Mutating a nanobody against a Kiloniella Hsp90 activator homologue

The starting design is a nanobody (VHH) modelled against an Activator of Hsp90 ATPase homologue 1/2-like C-terminal domain-containing protein from Kiloniella.

Target sequence, possibly a single domain: MEQAEFTLVIERVFDAPREQVWKAWTDRDIRMQWLSPKDFSVRQDDGRICAGHEYKACMISSAGKESRYAGEYREVKEPEKLVFTHTWQNDTCGVPYIETLCTVLLEETVDGKTKMIFTQAGLRSADARRSHNGGWSECFDKLQAVV

Starting design: QVQLVESGGGLVQAGDSLRLSCAASGRTSSTSAMGWFRQALGKEREFVAVIRLGNGNTYYTDSVKGRFTISRDNAKNTVYLQMNSLKPEDTAVYYCARPEFLYKALLSRPSRYDYWGQGTQVTVSS

Modelled complex:
Amino acid sequence: MEQAEFTLVIERVFDAPREQVWKAWTDRDIRMQWLSPKDFSVRQDDGRICAGHEYKACMISSAGKESRYAGEYREVKEPEKLVFTHTWQNDTCGVPYIETLCTVLLEETVDGKTKMIFTQAGLRSADARRSHNGGWSECFDKLQAVV
Amino acid sequence: QVQLVESGGGLVQAGDSLRLSCAASGRTSSTSAMGWFRQALGKEREFVAVIRLGNGNTYYTDSVKGRFTISRDNAKNTVYLQMNSLKPEDTAVYYCARPEFLYKALLSRPSRYDYWGQGTQVTVSS
């Protein structure tokens, strides 16, 4: 049916221990260094990560254009699982006000690195999946550079 | 618990060299880092250098690049700061510091370092 038409999946292996990658997701100061695409910065109004907590954030392009989003943390299972909703709050990528569900899974590898499986469910078109794949992939390149 | 003990400070003249040592006791990890901050009289602590213990990667503040070299001896749980071409502006108390994890964008933030030594004075006369 139409709600589960398109799910984004990104797998990455980070050269860092799982606890370090977990803190990069959950510590606001660290997250603000990487949680935006290339040439964007990000601000977030609250840094707390706990189930039921709502968040608001804003990406700012190098030209100063704001892309606002918000959501709610649904599951926080340290050090391995983070689930949150994500909804654009202005016309970004042609999909404003469409709520999606993001899941971060972190697994230890045998050589002490971290495998991350990121999913975003509820995207409404292949174009939305493709654009979000690009944006998230740029974020995760920055995450590797920060850890 | 981790204790950090600095040594090697002293009074030298401009152009001289000094080597600081920081010996760590207690539990340490090859995925951790150890580094140096300094604090001149009347100033805030400033980042100098840090080395990742597992792979040896080093990072320096701009004002010391080319003059200071940080190195490690993991068998002795010790890091060294070789300070060459010393200037009066290098006069400070030098502190060894260790973070739980090192995040590249946050190297200069003292709040990211969990353990600190007592400091060793370096004085460079003109």

Numbering is sequential along each chain, not an antibody scheme. The binder engages mainly through CDR3, which lies across the target's surface from Pro17 to Gln33 and reaches its C-terminal Val146 and Val147. Binder Thr31, in CDR1, also touches target Pro17. Structures and outcomes alike come from computation, not from an assay. Each trial mutates the working design, the best binder so far.

Trial 1. Versus the working design, the Y103R variant is predicted to be the far weaker binder. Binder Tyr103 hydrogen-bonds to the target's Gln20 backbone and packs against Gln20, Ile30, Val146 and Val147. With arginine, no reliable pose emerges. A flexible, charged side chain probably suits this largely nonpolar patch poorly.

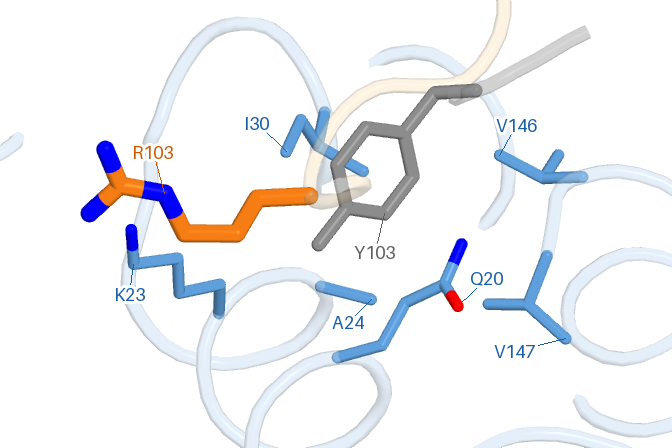
Y103R laid onto the earlier pose near target Gln20, Ile30, Val146 and Val147, with the old side chain gray, the new one orange and target residues blue. Here and below, any dashes link polar atoms that lie close in one sampled model; the text goes by what most predictions agree on, which may be fewer bonds.

Trial 2. L102S with R112E sends predicted binding sharply downward. Binder Leu102 hydrogen-bonds to target Gln20 through its backbone, while Arg112 forms salt bridges with target Asp27 and Asp29 and rests on Ile30. Glutamate could repel those aspartates, but the variant's placement is uncertain and neither mutation is tested alone.

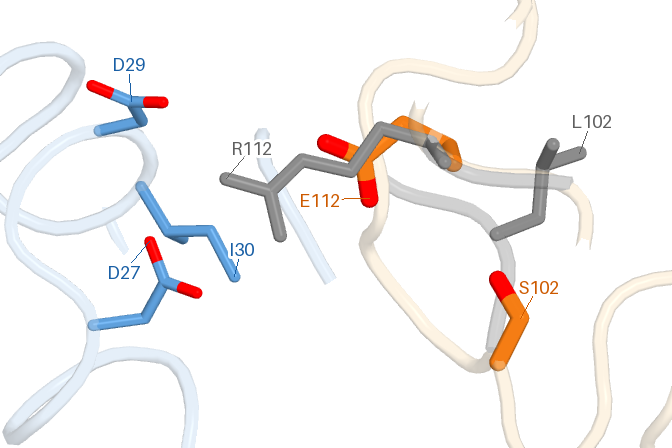
R112E and L102S laid onto the earlier pose, with target Asp27, Asp29 and Ile30.

Trial 3. Think of F101H as a large downgrade to predicted binding. Binder Phe101 lies against target Pro17, Glu19 and Gln20, and the histidine variant finds no dependable pose. A smaller, more polar ring may cover that surface less well.

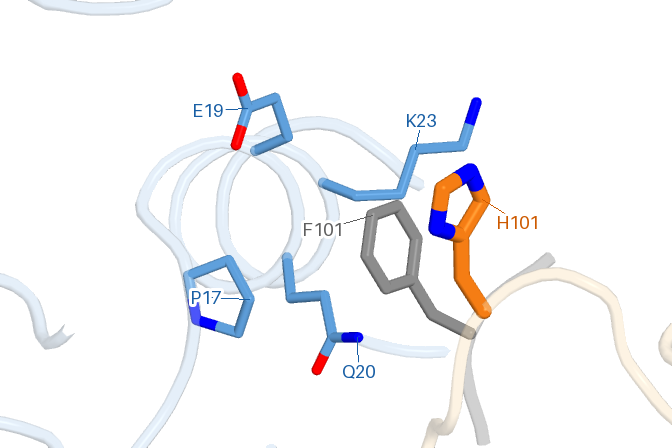
F101H beside target Pro17, Glu19, Gln20 and Lys23.

Trial 4. The F101Y, L102T variant is predicted to bind more weakly than the working design. Tyrosine adds a hydroxyl to the ring that meets target Pro17, Glu19 and Gln20, and beta-branched threonine might disturb the backbone bond to Gln20. With the pose unresolved, either could be responsible.

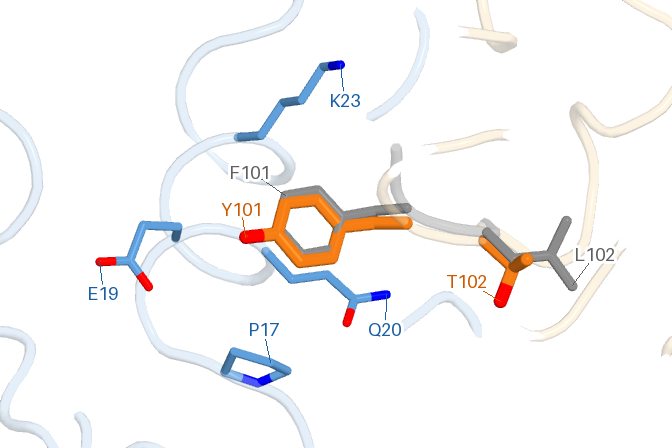
F101Y and L102T with target Pro17, Glu19, Gln20 and Lys23.

Trial 5. For E100L with Y103F, the predicted direction is steeply downward. Binder Glu100 pairs with target Lys23, though it also sits near the like-charged Glu19. Leucine removes that charge, and phenylalanine lacks the hydroxyl Tyr103 offers the Gln20 backbone. No convincing complex forms, and the two effects cannot be separated.

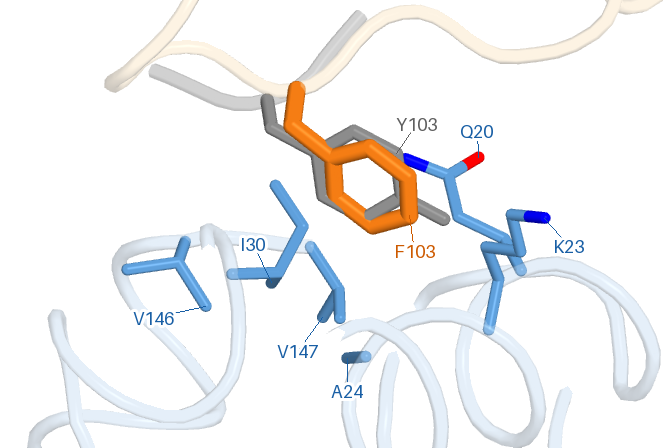
Y103F among target Gln20, Lys23, Ile30, Val146 and Val147.

Trial 6. F101S with Y103S amounts to a major setback in modelled binding. Serines replace the rings that cover the target from Pro17 to Ile30 and the terminal valines. The loss of so much packing surface plausibly explains why the variant has no settled pose.

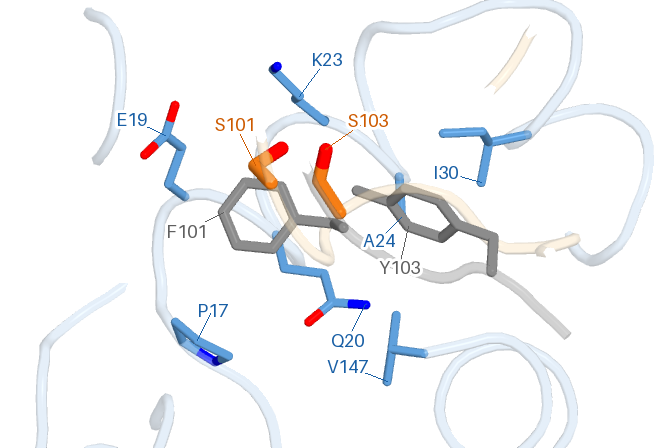
Y103S and F101S laid onto the earlier pose, near target Pro17, Gln20, Ile30 and Val147.

Trial 7. Against the working design, the E100W, R112S variant is expected to be much the weaker binder. Its side chains cannot form the old salt bridges to target Lys23, Asp27 and Asp29, and tryptophan adds considerable bulk. Either might matter, but the pose is too uncertain to tell.

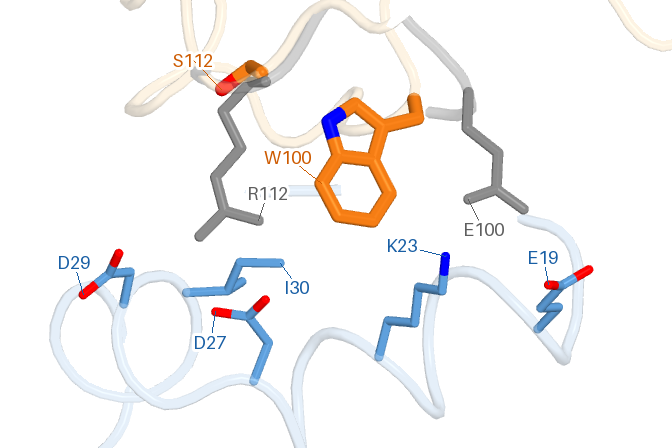
E100W and R112S laid onto the earlier pose, with target Glu19, Lys23, Asp27 and Asp29.

Trial 8. E100A with L106F moves predicted binding far downward. Alanine gives up the pairing with target Lys23, and phenylalanine puts a rigid ring where binder Leu106 fits against target Ile30 and Gln33. The variant cannot be placed reliably. Every replacement of Glu100 so far fares badly, but always alongside another mutation.

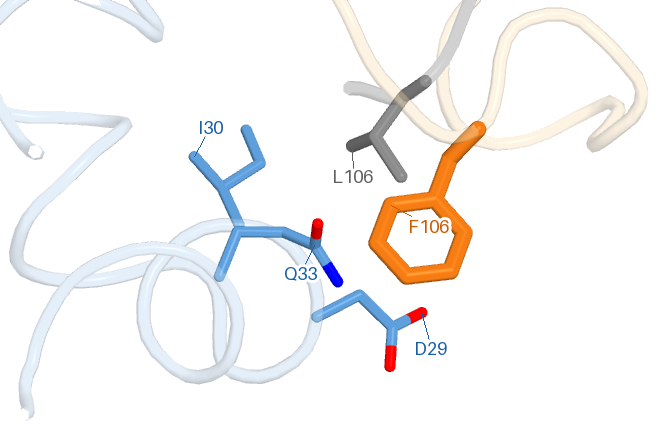
L106F beside target Asp29, Ile30 and Gln33.

Trial 9. Count R112H as a downgrade to predicted binding. Histidine is shorter than arginine and mostly neutral, so it probably cannot replace the contacts with target Asp27, Asp29 and Ile30. No trustworthy pose is available to check this.

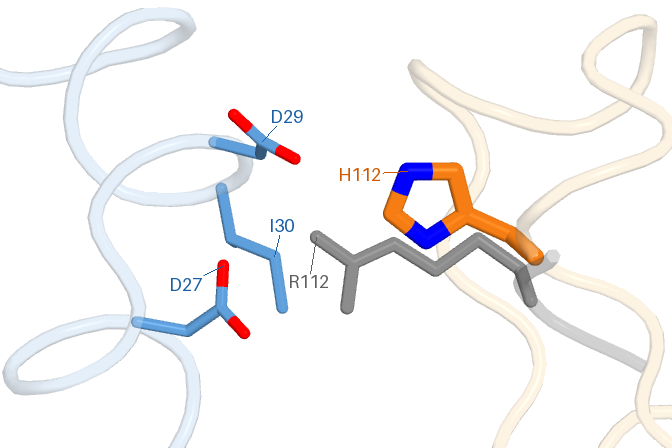
R112H with target Asp27, Asp29 and Ile30.

Trial 10. The R52W, F101H variant is predicted to bind far more weakly than the working design. Binder Arg52, in CDR2, only grazes target Val147, and the variant's position stays undefined. F101H alone already causes a large drop, so this says little about tryptophan except that it brings no rescue.

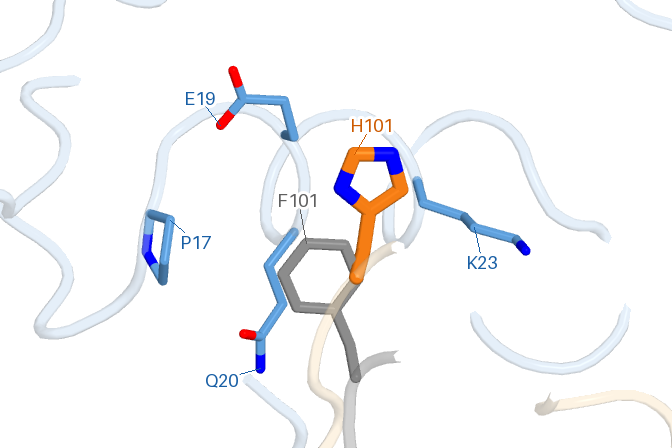
F101H near target Pro17, Glu19, Gln20 and Lys23.

Trial 11. With F101Y and Y103I, modelled binding falls steeply. Isoleucine is nonpolar but lacks the broad ring that spans target Gln20, Ile30 and the terminal valines. That is a possible cause, though no clear pose emerges and F101Y also appears in the weaker variant of trial 4.

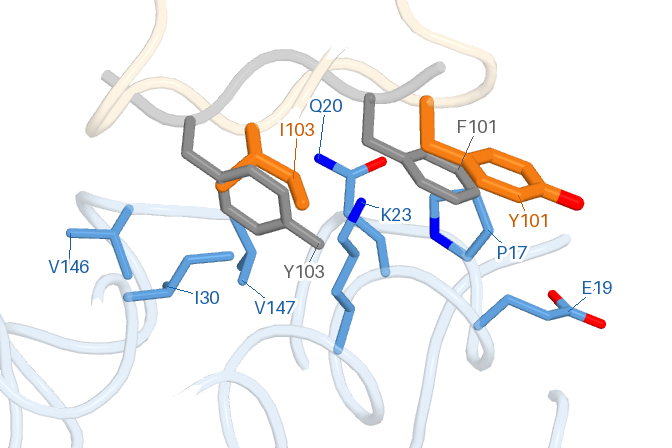
Y103I and F101Y with target Pro17, Gln20, Ile30, Val146 and Val147.

Trial 12. Think of K104R with A105V as an upgrade to predicted binding. Binder Arg104 keeps lysine's backbone-to-backbone hydrogen bond with target Val146 and now packs against that residue too. Val105 retains alanine's contact with target Gln33 and also reaches Val146, while binder Leu106 loses touch with Ile30. Fuller burial of Val146 may explain the gain, though neither mutation can be credited alone. Both enter the working design.

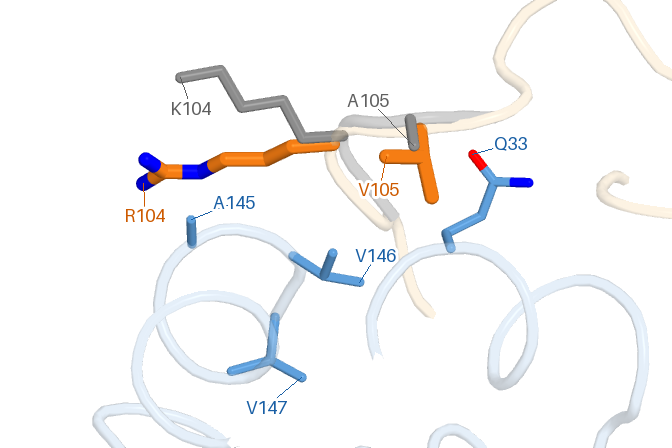
K104R and A105V beside target Gln33, Ala145, Val146 and Val147.

Trial 13. Versus this new working design, the V105A, R112Q variant is expected to be the far weaker binder. Binder Arg112 now pairs with target Asp27 and rests on Ile30, close to the like-charged Lys23. Glutamine cannot form that salt bridge, and restoring alanine presumably gives up Val105's contact with Val146. Without a credible pose, their shares remain unknown.

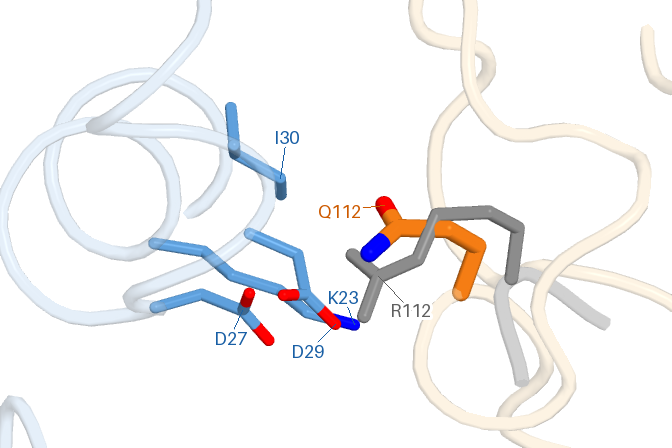
R112Q with target Lys23, Asp27, Asp29 and Ile30.

Trial 14. For R112Y, the predicted direction is upward. Tyrosine trades the Asp27 salt bridge for packing on target Asp29 and Ile30, and removes a positive charge near Lys23. Target Lys23 gains packing from binder Tyr103 and a backbone hydrogen bond from Ser111. Binder Arg109 shifts from a salt bridge to packing with Asp29, and Leu106 leaves Asp29 and Gln33. A large ring may compensate for the lost charge where histidine could not, although histidine was tried on the starting design. R112Y is carried forward.

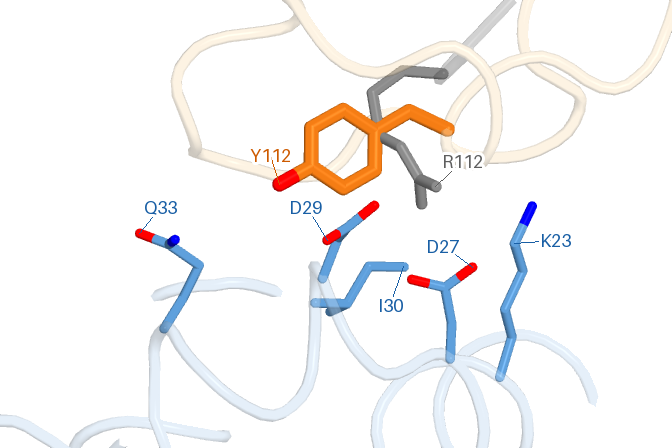
R112Y among target Lys23, Asp27, Asp29, Ile30 and Gln33.

Trial 15. Y103S with D114Y is a large downgrade to modelled binding. Serine removes the ring that now contacts target Gln20, Lys23, Ala24, Ile30 and Val147, while tyrosine ends binder Asp114's salt bridge with Lys23. Either loss could account for the absence of a well-defined pose.

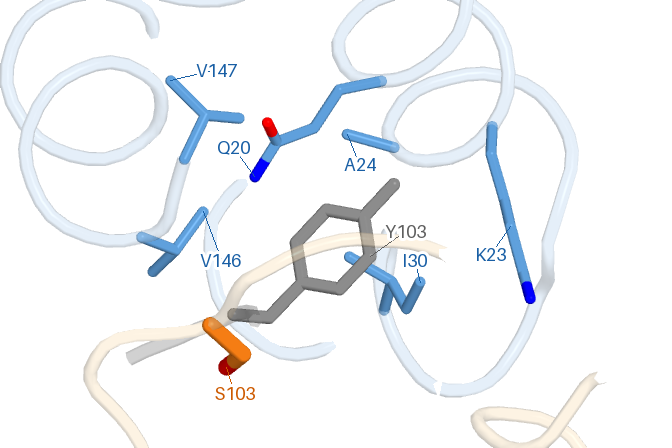
Y103S laid onto the earlier pose, near target Gln20, Lys23, Ala24, Ile30 and Val147.

Trial 16. Relative to the working design, the Y103F, L107Y variant is predicted to be the stronger binder. Binder Phe103 keeps tyrosine's packing without its hydrogen bond to target Gln20. Neither Leu107 nor Tyr107 contacts the target consistently. Binder Leu106 settles back onto Asp29, Ile30 and Gln33, while Phe101 leaves Pro17 and Ser111 loses its bonds to Lys23 and Asp27. These contacts do not clearly explain the gain. The hydroxyl at 103 appears dispensable here, so the drop in trial 5 may reflect E100L or the different background. Both mutations are kept.

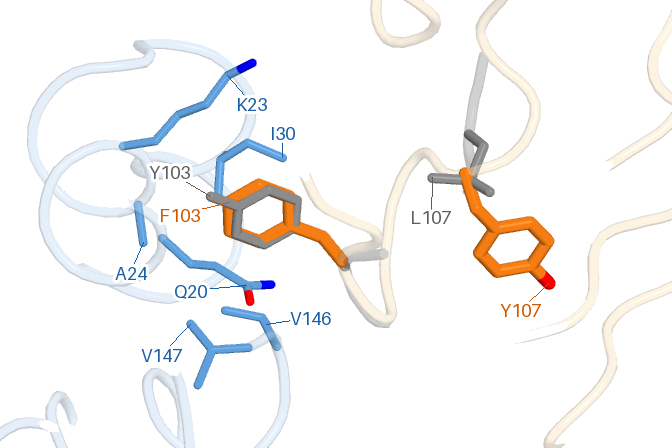
Y103F and L107Y, with target Gln20, Lys23, Ala24, Ile30 and Val147.

The best design overall carries Y103F, K104R, A105V, L107Y and R112Y. It has a confidently modelled interface and is predicted to bind far better than the start.

Final design: QVQLVESGGGLVQAGDSLRLSCAASGRTSSTSAMGWFRQALGKEREFVAVIRLGNGNTYYTDSVKGRFTISRDNAKNTVYLQMNSLKPEDTAVYYCARPEFLFRVLYSRPSYYDYWGQGTQVTVSS

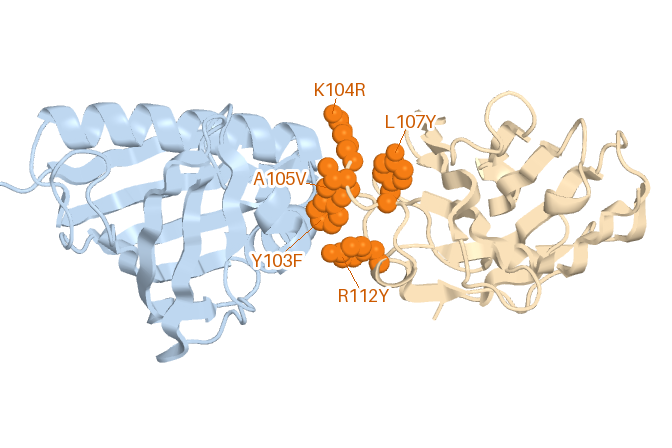
The whole final complex, with the target pale blue, the binder pale orange and side chains that differ from the start as orange spheres.

For this target, the predictions favor a CDR3 that lays aromatic and nonpolar side chains over the helical surface and C-terminal valines. Binder position 103 suits phenylalanine or tyrosine, covering target Gln20, Lys23, Ala24, Ile30 and Val147. Position 101 does best as phenylalanine against Glu19 and Gln20. The backbones of Leu102 and Arg104 hydrogen-bond to target Gln20 and Val146. Arg104 and Val105 together pack around Val146, and Leu106 covers Asp29, Ile30 and Gln33.

At the target's acidic edge, the final model has binder Arg109 salt-bridged to Asp29, and favors tyrosine at 112, which packs on Lys23, Asp27 and Ile30 and hydrogen-bonds to Asp27.

The predictions argue against arginine at 103 and histidine at 101 or 112. With less certainty, because these appear only in pairs, they also disfavor serine or isoleucine at 103, serine or tyrosine at 101, glutamate, serine or glutamine at 112, and replacing Glu100, Leu102, Leu106 or Asp114.